Client: The target is FK506-binding protein 1 from Saccharomyces cerevisiae: SEVIEGNVKIDRISPGDGATFPKTGDLVTIHYTGTLENGQKFDSSVDRGSPFQCNIGVGQVIKGWDVGIPKLSVGEKARLTIPGPYAYGPRGFPGLIPPNSTLVFDVELLKVN

The starting antibody Fv, with heavy (HC) and light (LC) chains each numbered sequentially: VH: QVQLQESGPGLVKPSETLSLTCTVSGFISDLYLSHWVRQAPGKGLEWLGVIENKGETEYNTPFTSRLTISVDTSKNQFSLKLSSVTAADTAVYYCARETVFMPPHWGQGTLVTVSS VL: EIVLTQSPDFQSVTPKEKVTITCRASQSVEIRLHWYQQKPDQSPKLLIKHADTRASGIPSRFSGSGSGTDFTLTINSLEAEDAATYYCQQDDSDAQTFGQGTKLEIK

Backbone model:
């Protein structure tokens, strides 16, 4: 496992191209499944049948994605384990994410720009 | 594009209830937090409260006795009621909404004046 | 309640100067401290998310730093359009709070 800023853990599952990494502000296209640490799913782009898009590194997503996703190359599958401080902290996201939750994301980086 | 627009009377008499509605368009998430924030003339931003899509609320402590926030998911709207208003409640009122993957989007604000 | 205290309340500044605004939280908010810019008659605009992450479209002259209780917004070469009021804001708890604001004016 690789541990990066905020104690975010990256477990690489399947390699990407090893060359195309998102830069700050890039539009990324990602399939993800998010679970609580106990395994309970809270969100999944795979279940919806359409990938998620965002600009990375610019605060559009939780901090753990902003620091973690740029470490992946196109085509890569990885598991991001994101402690509460880099997720939703003591507030959580009411109705969905309990306070101080560590979140686990299985992600696949499909495309950059 | 997510857009938020406040609507309601711009003038409210003292002791009456201030009532505003925020209409949200361009929205694509089933789970969100909806906020009201105000700013008295020449003063800073004051957070009033939040409601999640199933109706759970949290209010800023000075307002707990006078404030009601509600949500109508079928109309993609949420509302503010502030009872027993005085001149101190004159402010620009902003609505804002955040989702799991979107930063808060703010409305343009609407001035509400409390005056006889 | 988490109280955010900004310094200074007001500063008259000359273009091209470096400007530093501080925000102190009454308890740790870790990294969930954000900076907004508000120009007259406009809604607040997000500048910095999570203490140090510039929002999309924000010029590189704006930077943020800090964690825990002490945070700084820096404008490294002030431009005339940066005259505005700046607020820090935390969402570490359900009850969000704003700092009292820092007004920057151009000399």
């Amino acid at each position: 496992s690789e541990v990066i800023e905020g104690n975010v853990k990256i477990d690489r599952i399947s390699p990407g191209d090893g060359a195309t990494f998102p830069k700050t502000g890039d539009l990324v296209t990602i399939h993800y499944t998010g679970t609580l640490e106990n395994g309970q799913k809270f969100d999944s782009s795979v279940d919806r049948g359409s990938p998620f898009q965002c600009n990375i590194g610019v605060g559009q997503v939780i901090k753990g994605w902003d620091v973690g996703i740029p470490k992946l190359s196109v085509g890569e599958k990885a598991r991001l384990t994101i402690p509460g401080p880099y997720a939703y902290g003591p507030r959580g996201f009411p109705g969905l994410i309990p306070p101080n939750s560590t979140l686990v994301f299985d992600v696949e980086l499909l495309k950059v720009n | 594009q997510v857009q938020l627009q406040e609507s309601g009377p711009g003038l409210v008499k003292p002791s009456e209830t201030l009532s505003l509605t925020c209409t949200v368009s361009g929205f694509i998430s089933d789970l969100y937090l909806s906020h009201w924030v105000r700013q008295a003339p020449g003063k800073g931003l004051e957070w009033l409260g939040v409601i999640e899509n199933k109706g759970e609320t949290e209010y800023n402590t000075p307002f707990t006795s006078r404030l009601t926030i509600s949500v109508d998911t079928s109309k993609n709207q949420f509302s503010l009621k502030l009872s027993s208003v005085t001149a101190a409640d004159t402010a620009v009122y902003y609505c804002a909404r955040e989702t799991v993957f979107m930063p808060p989007h703010w409305g343009q604000g609407t001035l509400v004046t409390v005056s006889s | 309640e988490i109280v955010l205290t900004q310094s200074p309340d007001f500063q008259s500044v000359t273009p091209k100067e470096k400007v530093t605004i501080t925000c102190r939280a009454s308890q740790s908010v870790e990294i969930r401290l954000h900076w907004y810019q508000q120009k007259p008659d406009q809604s607040p605009k997000l500048l910095i998310k999570h203490a140090d992450t510039r929002a999309s479209g924000i010029p590189s002259r704006f930077s943020g730093s800090g964690s825990g209780t002490d945070f700084t917004l820096t404008i490294n070469s002030l431009e005339a359009e940066d005259a505005a009021t700046y607020y820090c804001q935390q969402d570490d708890s359900d009850a969000q709070t704003f700092g009292q604001g820092t007004k920057l004016e151009i000399k």

Consultant: All structures and binding outcomes here are computational estimates, and none has been measured.

Client: HC Phe101Met with LC Ile31Tyr/Arg54Ile/Ala55Met: good or bad for binding? HC Phe101 sits against target Tyr32, Phe52, Val61 and Trp65, and LC Ile31 against target Lys63 and Tyr86. The other two graze the surface.

Consultant: Bad; predicted binding drops sharply. HC Met101 keeps those partners and LC Met55 reaches target Gly59, but LC Tyr31 loses target Lys63 and LC His50 loses target Ile62. Disturbing that patch may be the cost, though no mutation is isolated.

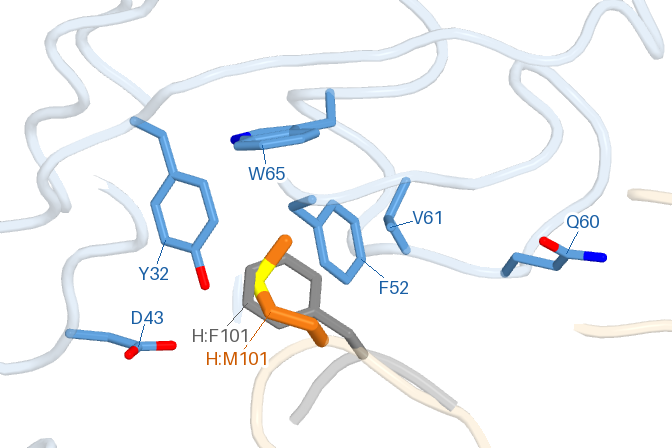
HC Phe101Met, old side chain gray and new orange, is shown with target residues including Tyr32, Phe52 and Trp65 in blue. Only one of the repeated predictions is pictured each time, with dashes for its possible hydrogen bonds; a bond that most other predictions lack is treated as absent in the text.

Client: Classify HC Phe101Leu with LC Asp94Tyr: enhancing, neutral or detrimental? LC Asp94 only skims target Arg91 and Pro94.

Consultant: Predicted to be enhancing, so this becomes the baseline. HC Leu101 keeps phenylalanine's partners, adds target Ile62 and Phe105, and hydrogen-bonds through its backbone to target Tyr88. LC Tyr94 rests on target Pro94. Better nonpolar packing at either site could explain the gain.

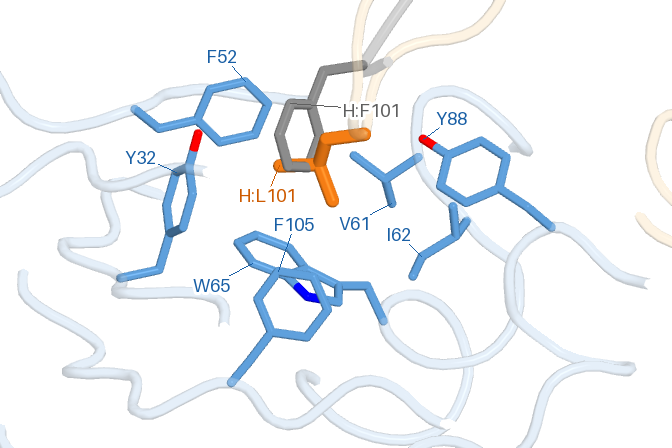
HC Phe101Leu is shown among target Tyr32, Phe52, Trp65 and Phe105.

Client: Is HC Asn53Phe with LC Asp92Tyr expected to increase affinity? HC Asn53 has no stable contact; LC Asp92 touches target Pro90 and shares a backbone hydrogen bond with target Arg91.

Consultant: No; little change is expected, and the baseline stays. LC Tyr92 keeps both interactions and HC Phe53 reaches target Gly95 and Leu96. LC Arg32 loses its hydrogen bond to target Pro85, perhaps offsetting that packing.

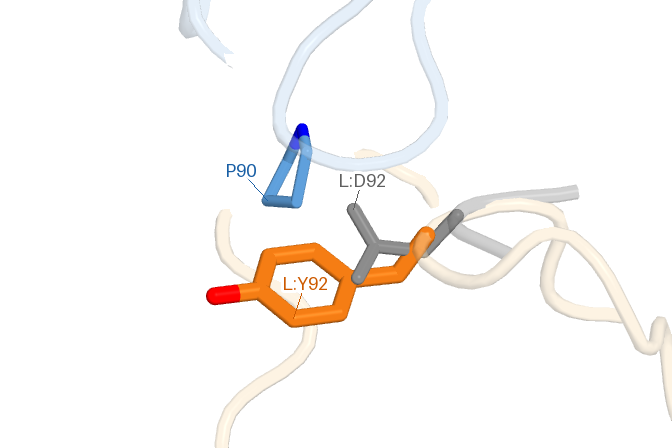
LC Asp92Tyr is shown beside target Pro90.

Client: Evaluate HC Val100Tyr/Pro103Met. The valine contacts target Phe42, Phe93 and Leu96, and the proline target Gln60.

Consultant: Predicted affinity increases slightly, and both mutations carry forward. HC Tyr100 lies against target Phe42, Asp43 and Tyr88, while HC Met103 still meets target Gln60. These contacts do not reveal which mutation helps.

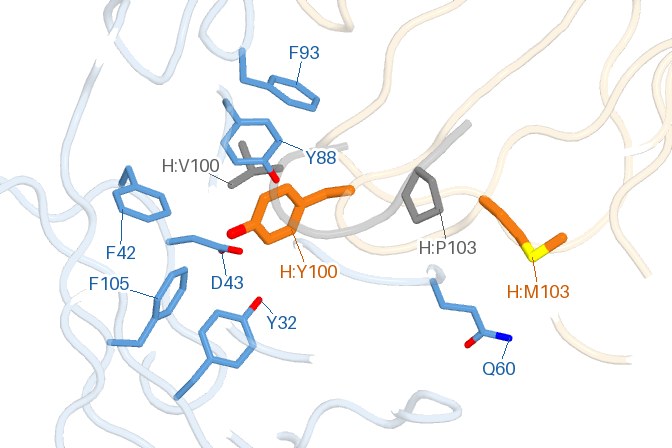
HC Val100Tyr/Pro103Met is shown with target Phe42, Asp43, Gln60 and Tyr88.

Client: HC Tyr32Pro/Glu52Tyr with LC Asp92Tyr/Gln96Glu: good idea or bad? HC Glu52 touches target Pro94, and LC Asp92 target Pro90. HC Tyr32 and LC Gln96 brush target Phe93 and Arg91, respectively.

Consultant: Neither, really. Modelled binding holds steady, so the baseline stands. LC Glu96 forms a salt bridge with target Arg91, and HC Tyr52 adds target Gly95. However, HC Asp30 now lies near target Asp43, and their repulsion may cancel any benefit.

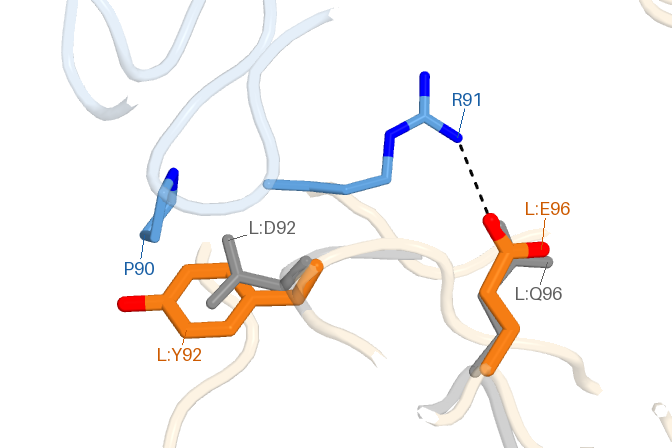
LC Asp92Tyr/Gln96Glu is shown with target Pro90 and Arg91.

Client: How would you classify HC Asn53Phe with LC Arg54Leu? The asparagine lacks a steady partner, and the arginine grazes target Gly57 and Val58.

Consultant: Neutral in the predictions; neither is kept. HC Phe53 again meets target Gly95 and Leu96, while LC Leu54 remains peripheral. HC Leu101 loses target Trp65, so gains at the rim may be balanced by looser packing in the pocket.

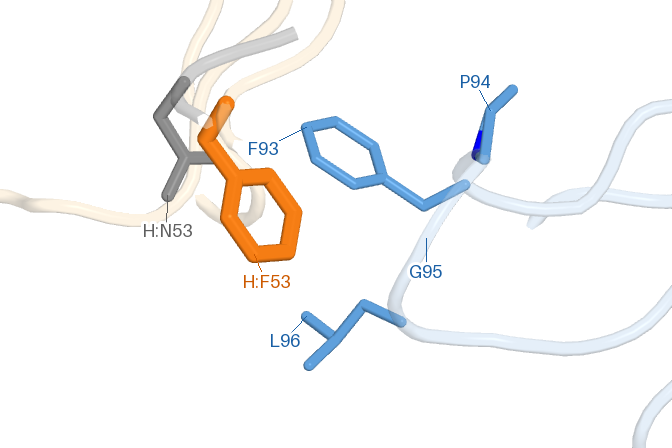
HC Asn53Phe is shown by target Phe93, Pro94, Gly95 and Leu96.

Client: Should HC Leu101Met with LC Asp92Tyr raise affinity? The leucine contacts target Tyr32, Phe52, Val61 and Trp65, and the aspartate target Pro90 and Arg91.

Consultant: No; essentially no change is expected, and the baseline remains. HC Met101 retains target Phe52 and Trp65, and LC Tyr92 retains target Pro90 without the backbone bond. Flexible, nonpolar methionine seems an adequate substitute in this aromatic pocket.

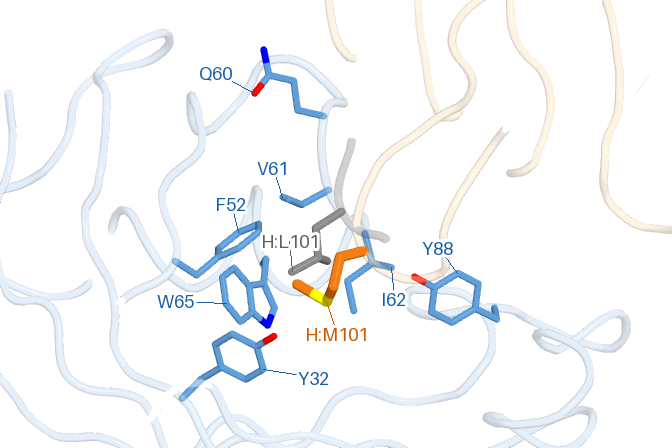
HC Leu101Met is shown among target Tyr32, Phe52, Val61 and Trp65.

Client: Evaluate HC Leu101Met with LC Arg32Phe/Arg54Leu/Asp92Tyr. LC Arg32 hydrogen-bonds to the backbone of target Pro85 and touches target Tyr88; the others start as just described.

Consultant: Computed affinity increases slightly, and all four enter the baseline. LC Phe32 spreads across target Pro85, Ala87, Tyr88 and Gly89. The other mutations appeared in neutral designs with the same contacts, so this ring covering the loop is the likeliest contributor, although it is not isolated.

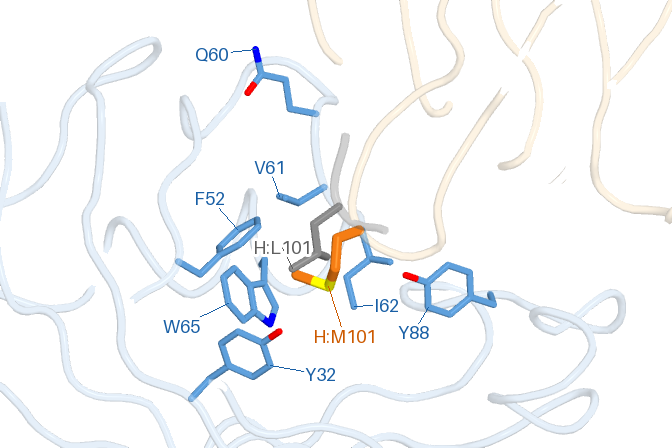
HC Leu101Met is shown with target Phe52, Trp65 and Tyr88.

Client: Is LC Lys49Gln/His50Trp a good or bad idea? The framework lysine touches target Gly59, and the histidine target Ile62 and Lys63.

Consultant: Bad; predicted binding drops, and the pair is left behind. LC Gln49 keeps its contact and LC Trp50 adds target Gly59 and Val61, but contacts with target Pro85, Ala87 and Pro94 disappear elsewhere. The lost positive charge or a shifted fit could be responsible.

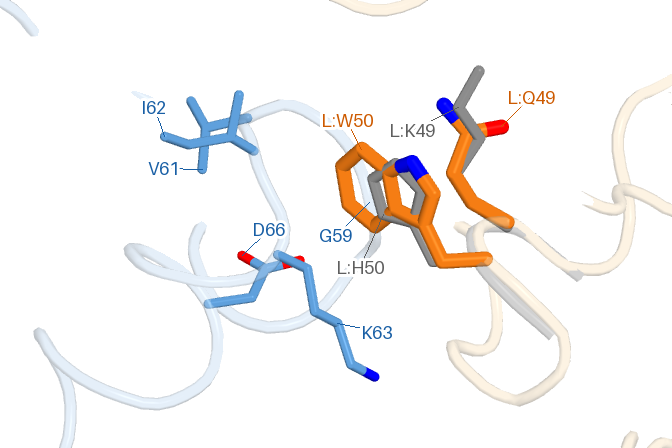
LC Lys49Gln/His50Trp is shown near target Gly59, Ile62, Lys63 and Asp66.

Client: Is LC Leu54Ile/Ser93Tyr enhancing, neutral or detrimental? The leucine skims target Gly57 and Val58, and the serine target Arg91.

Consultant: Neutral, as modelled, leaving the baseline unchanged. LC Ile54 stays marginal, LC Tyr93 meets target Pro90, and LC Asp91 gains a salt bridge to target Arg91. The contacts do not explain why no benefit follows.

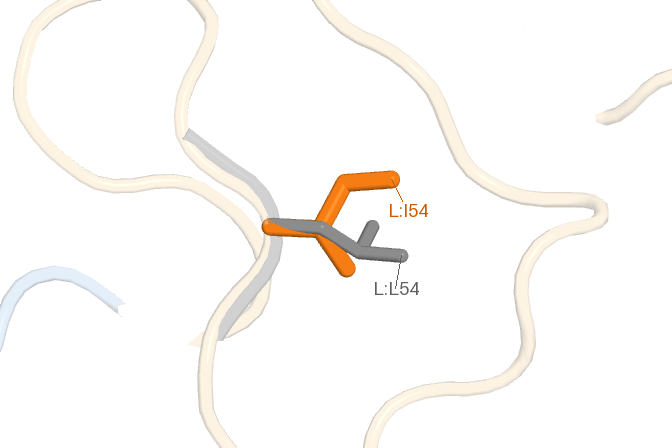
LC Leu54Ile is shown with no target residue close enough to draw.

Client: Is HC Tyr100Val with LC Tyr94Ile expected to strengthen binding? HC Tyr100 hydrogen-bonds to target Tyr32 and Asp43 and lies against target Tyr88, Phe93 and Leu96. LC Tyr94 contacts target Arg91 and Pro94.

Consultant: Yes, an increase is expected, making this the baseline. HC Val100 nestles among target Phe42, Asp43, Phe93, Leu96 and Ile97, keeping a backbone bond to target Tyr88. LC Ile94 retains both partners. Compact, branched side chains may fit these largely nonpolar surfaces better. The earlier gain with HC Val100Tyr might then have come from HC Pro103Met, but neither design separates its mutations.

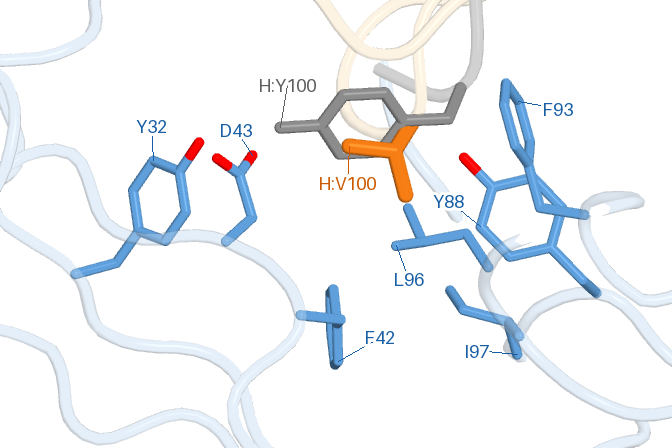
HC Tyr100Val is shown among target Phe42, Asp43, Phe93, Leu96 and Ile97.

Client: Evaluate HC Met102Leu/Met103Ser. HC Met102 touches target Phe52 and Gln60; HC Met103 touches target Gln60, Val61, Ile62 and Tyr88.

Consultant: No discernible effect is predicted, so both methionines stay. HC Leu102 keeps only target Phe52. HC Ser103 gives up most of the packing but hydrogen-bonds to the backbone of target Gly59 and Gln60, which may compensate.

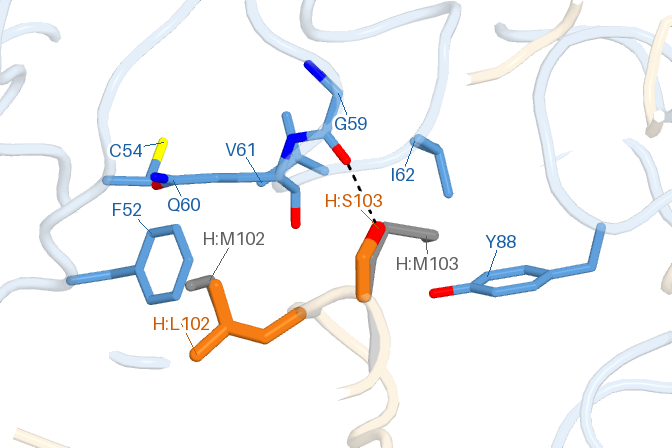
HC Met102Leu/Met103Ser is shown with target Phe52, Gly59 and Gln60.

Client: HC Tyr32Ile with LC His50Trp: good or bad? The tyrosine brushes target Phe93, and the histidine rests on target Ile62 and Lys63.

Consultant: Neither; computed binding holds steady, as does the baseline. HC Ile32 stays marginal and LC Trp50 again adds target Gly59 and Val61. That casts suspicion on LC Lys49Gln for the earlier drop, though the surrounding sequence differs.

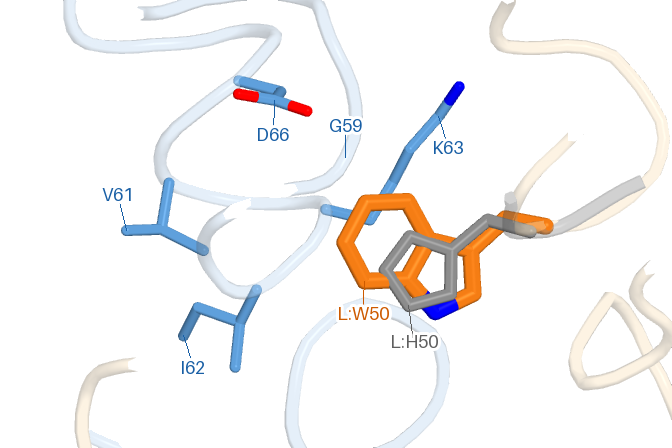
LC His50Trp is shown by target Gly59, Val61, Ile62 and Lys63.

Client: Classify HC Glu52Tyr with LC Ile94Val. Both existing residues touch target Pro94, and the isoleucine also meets target Arg91.

Consultant: Predicted neutral, so neither is adopted. HC Tyr52 keeps target Pro94, while the shorter LC Val94 retains only target Arg91. This edge appears to tolerate some variation in size.

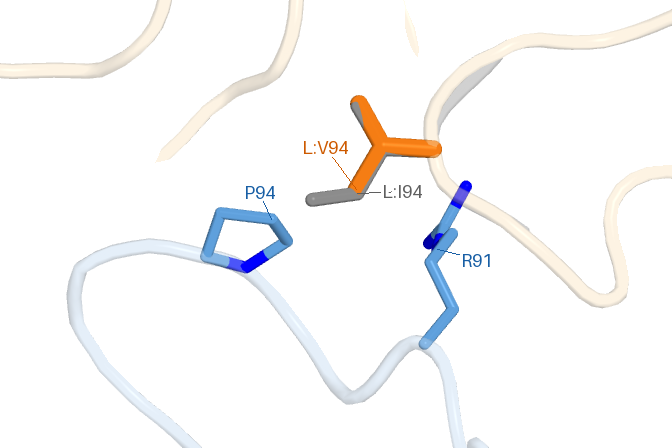
LC Ile94Val is shown beside target Arg91 and Pro94.

Client: Which design is best overall?

Consultant: The one carrying HC Phe101Met/Pro103Met and LC Arg32Phe/Arg54Leu/Asp92Tyr/Asp94Ile, whose interface is confidently modelled and whose predicted binding far exceeds the start's: VH: QVQLQESGPGLVKPSETLSLTCTVSGFISDLYLSHWVRQAPGKGLEWLGVIENKGETEYNTPFTSRLTISVDTSKNQFSLKLSSVTAADTAVYYCARETVMMMPHWGQGTLVTVSS VL: EIVLTQSPDFQSVTPKEKVTITCRASQSVEIFLHWYQQKPDQSPKLLIKHADTLASGIPSRFSGSGSGTDFTLTINSLEAEDAATYYCQQDYSIAQTFGQGTKLEIK

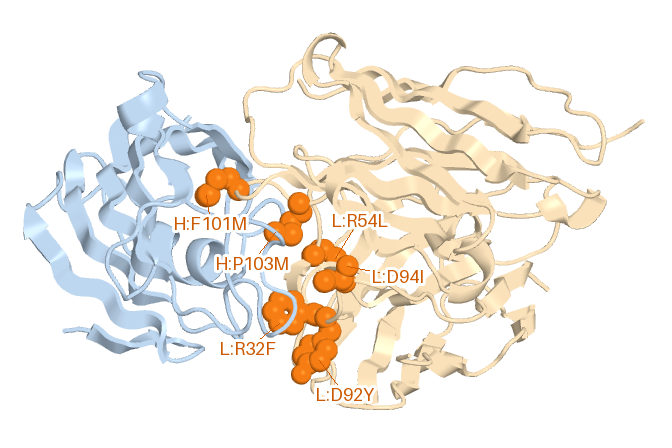
The whole complex is shown with the target pale blue, the binder pale orange and side chains differing from the start as orange spheres.

Client: What does this target want from a binder?

Consultant: The predictions favor a nonpolar third HC loop. That means leucine or methionine at HC 101 against target Phe52 and Trp65, and valine at HC 100 against target Phe42, Phe93 and Leu96. Methionines at HC 102 and 103 cover target Gln60, though a leucine and serine pair does about as well.

They also favor phenylalanine at LC 32 over the target loop around Tyr88, and a branched nonpolar residue at LC 94. The best design retains salt bridges from HC Glu98 to target Arg91 and from LC Asp52 to target Lys63.

Avoid disturbing LC Ile31, Lys49 and Ala55, each replaced only in a design with weaker predicted binding, and expect little from extra aromatics at HC 52, HC 53 or LC 93. Because the mutations came in groups, these preferences remain inferences.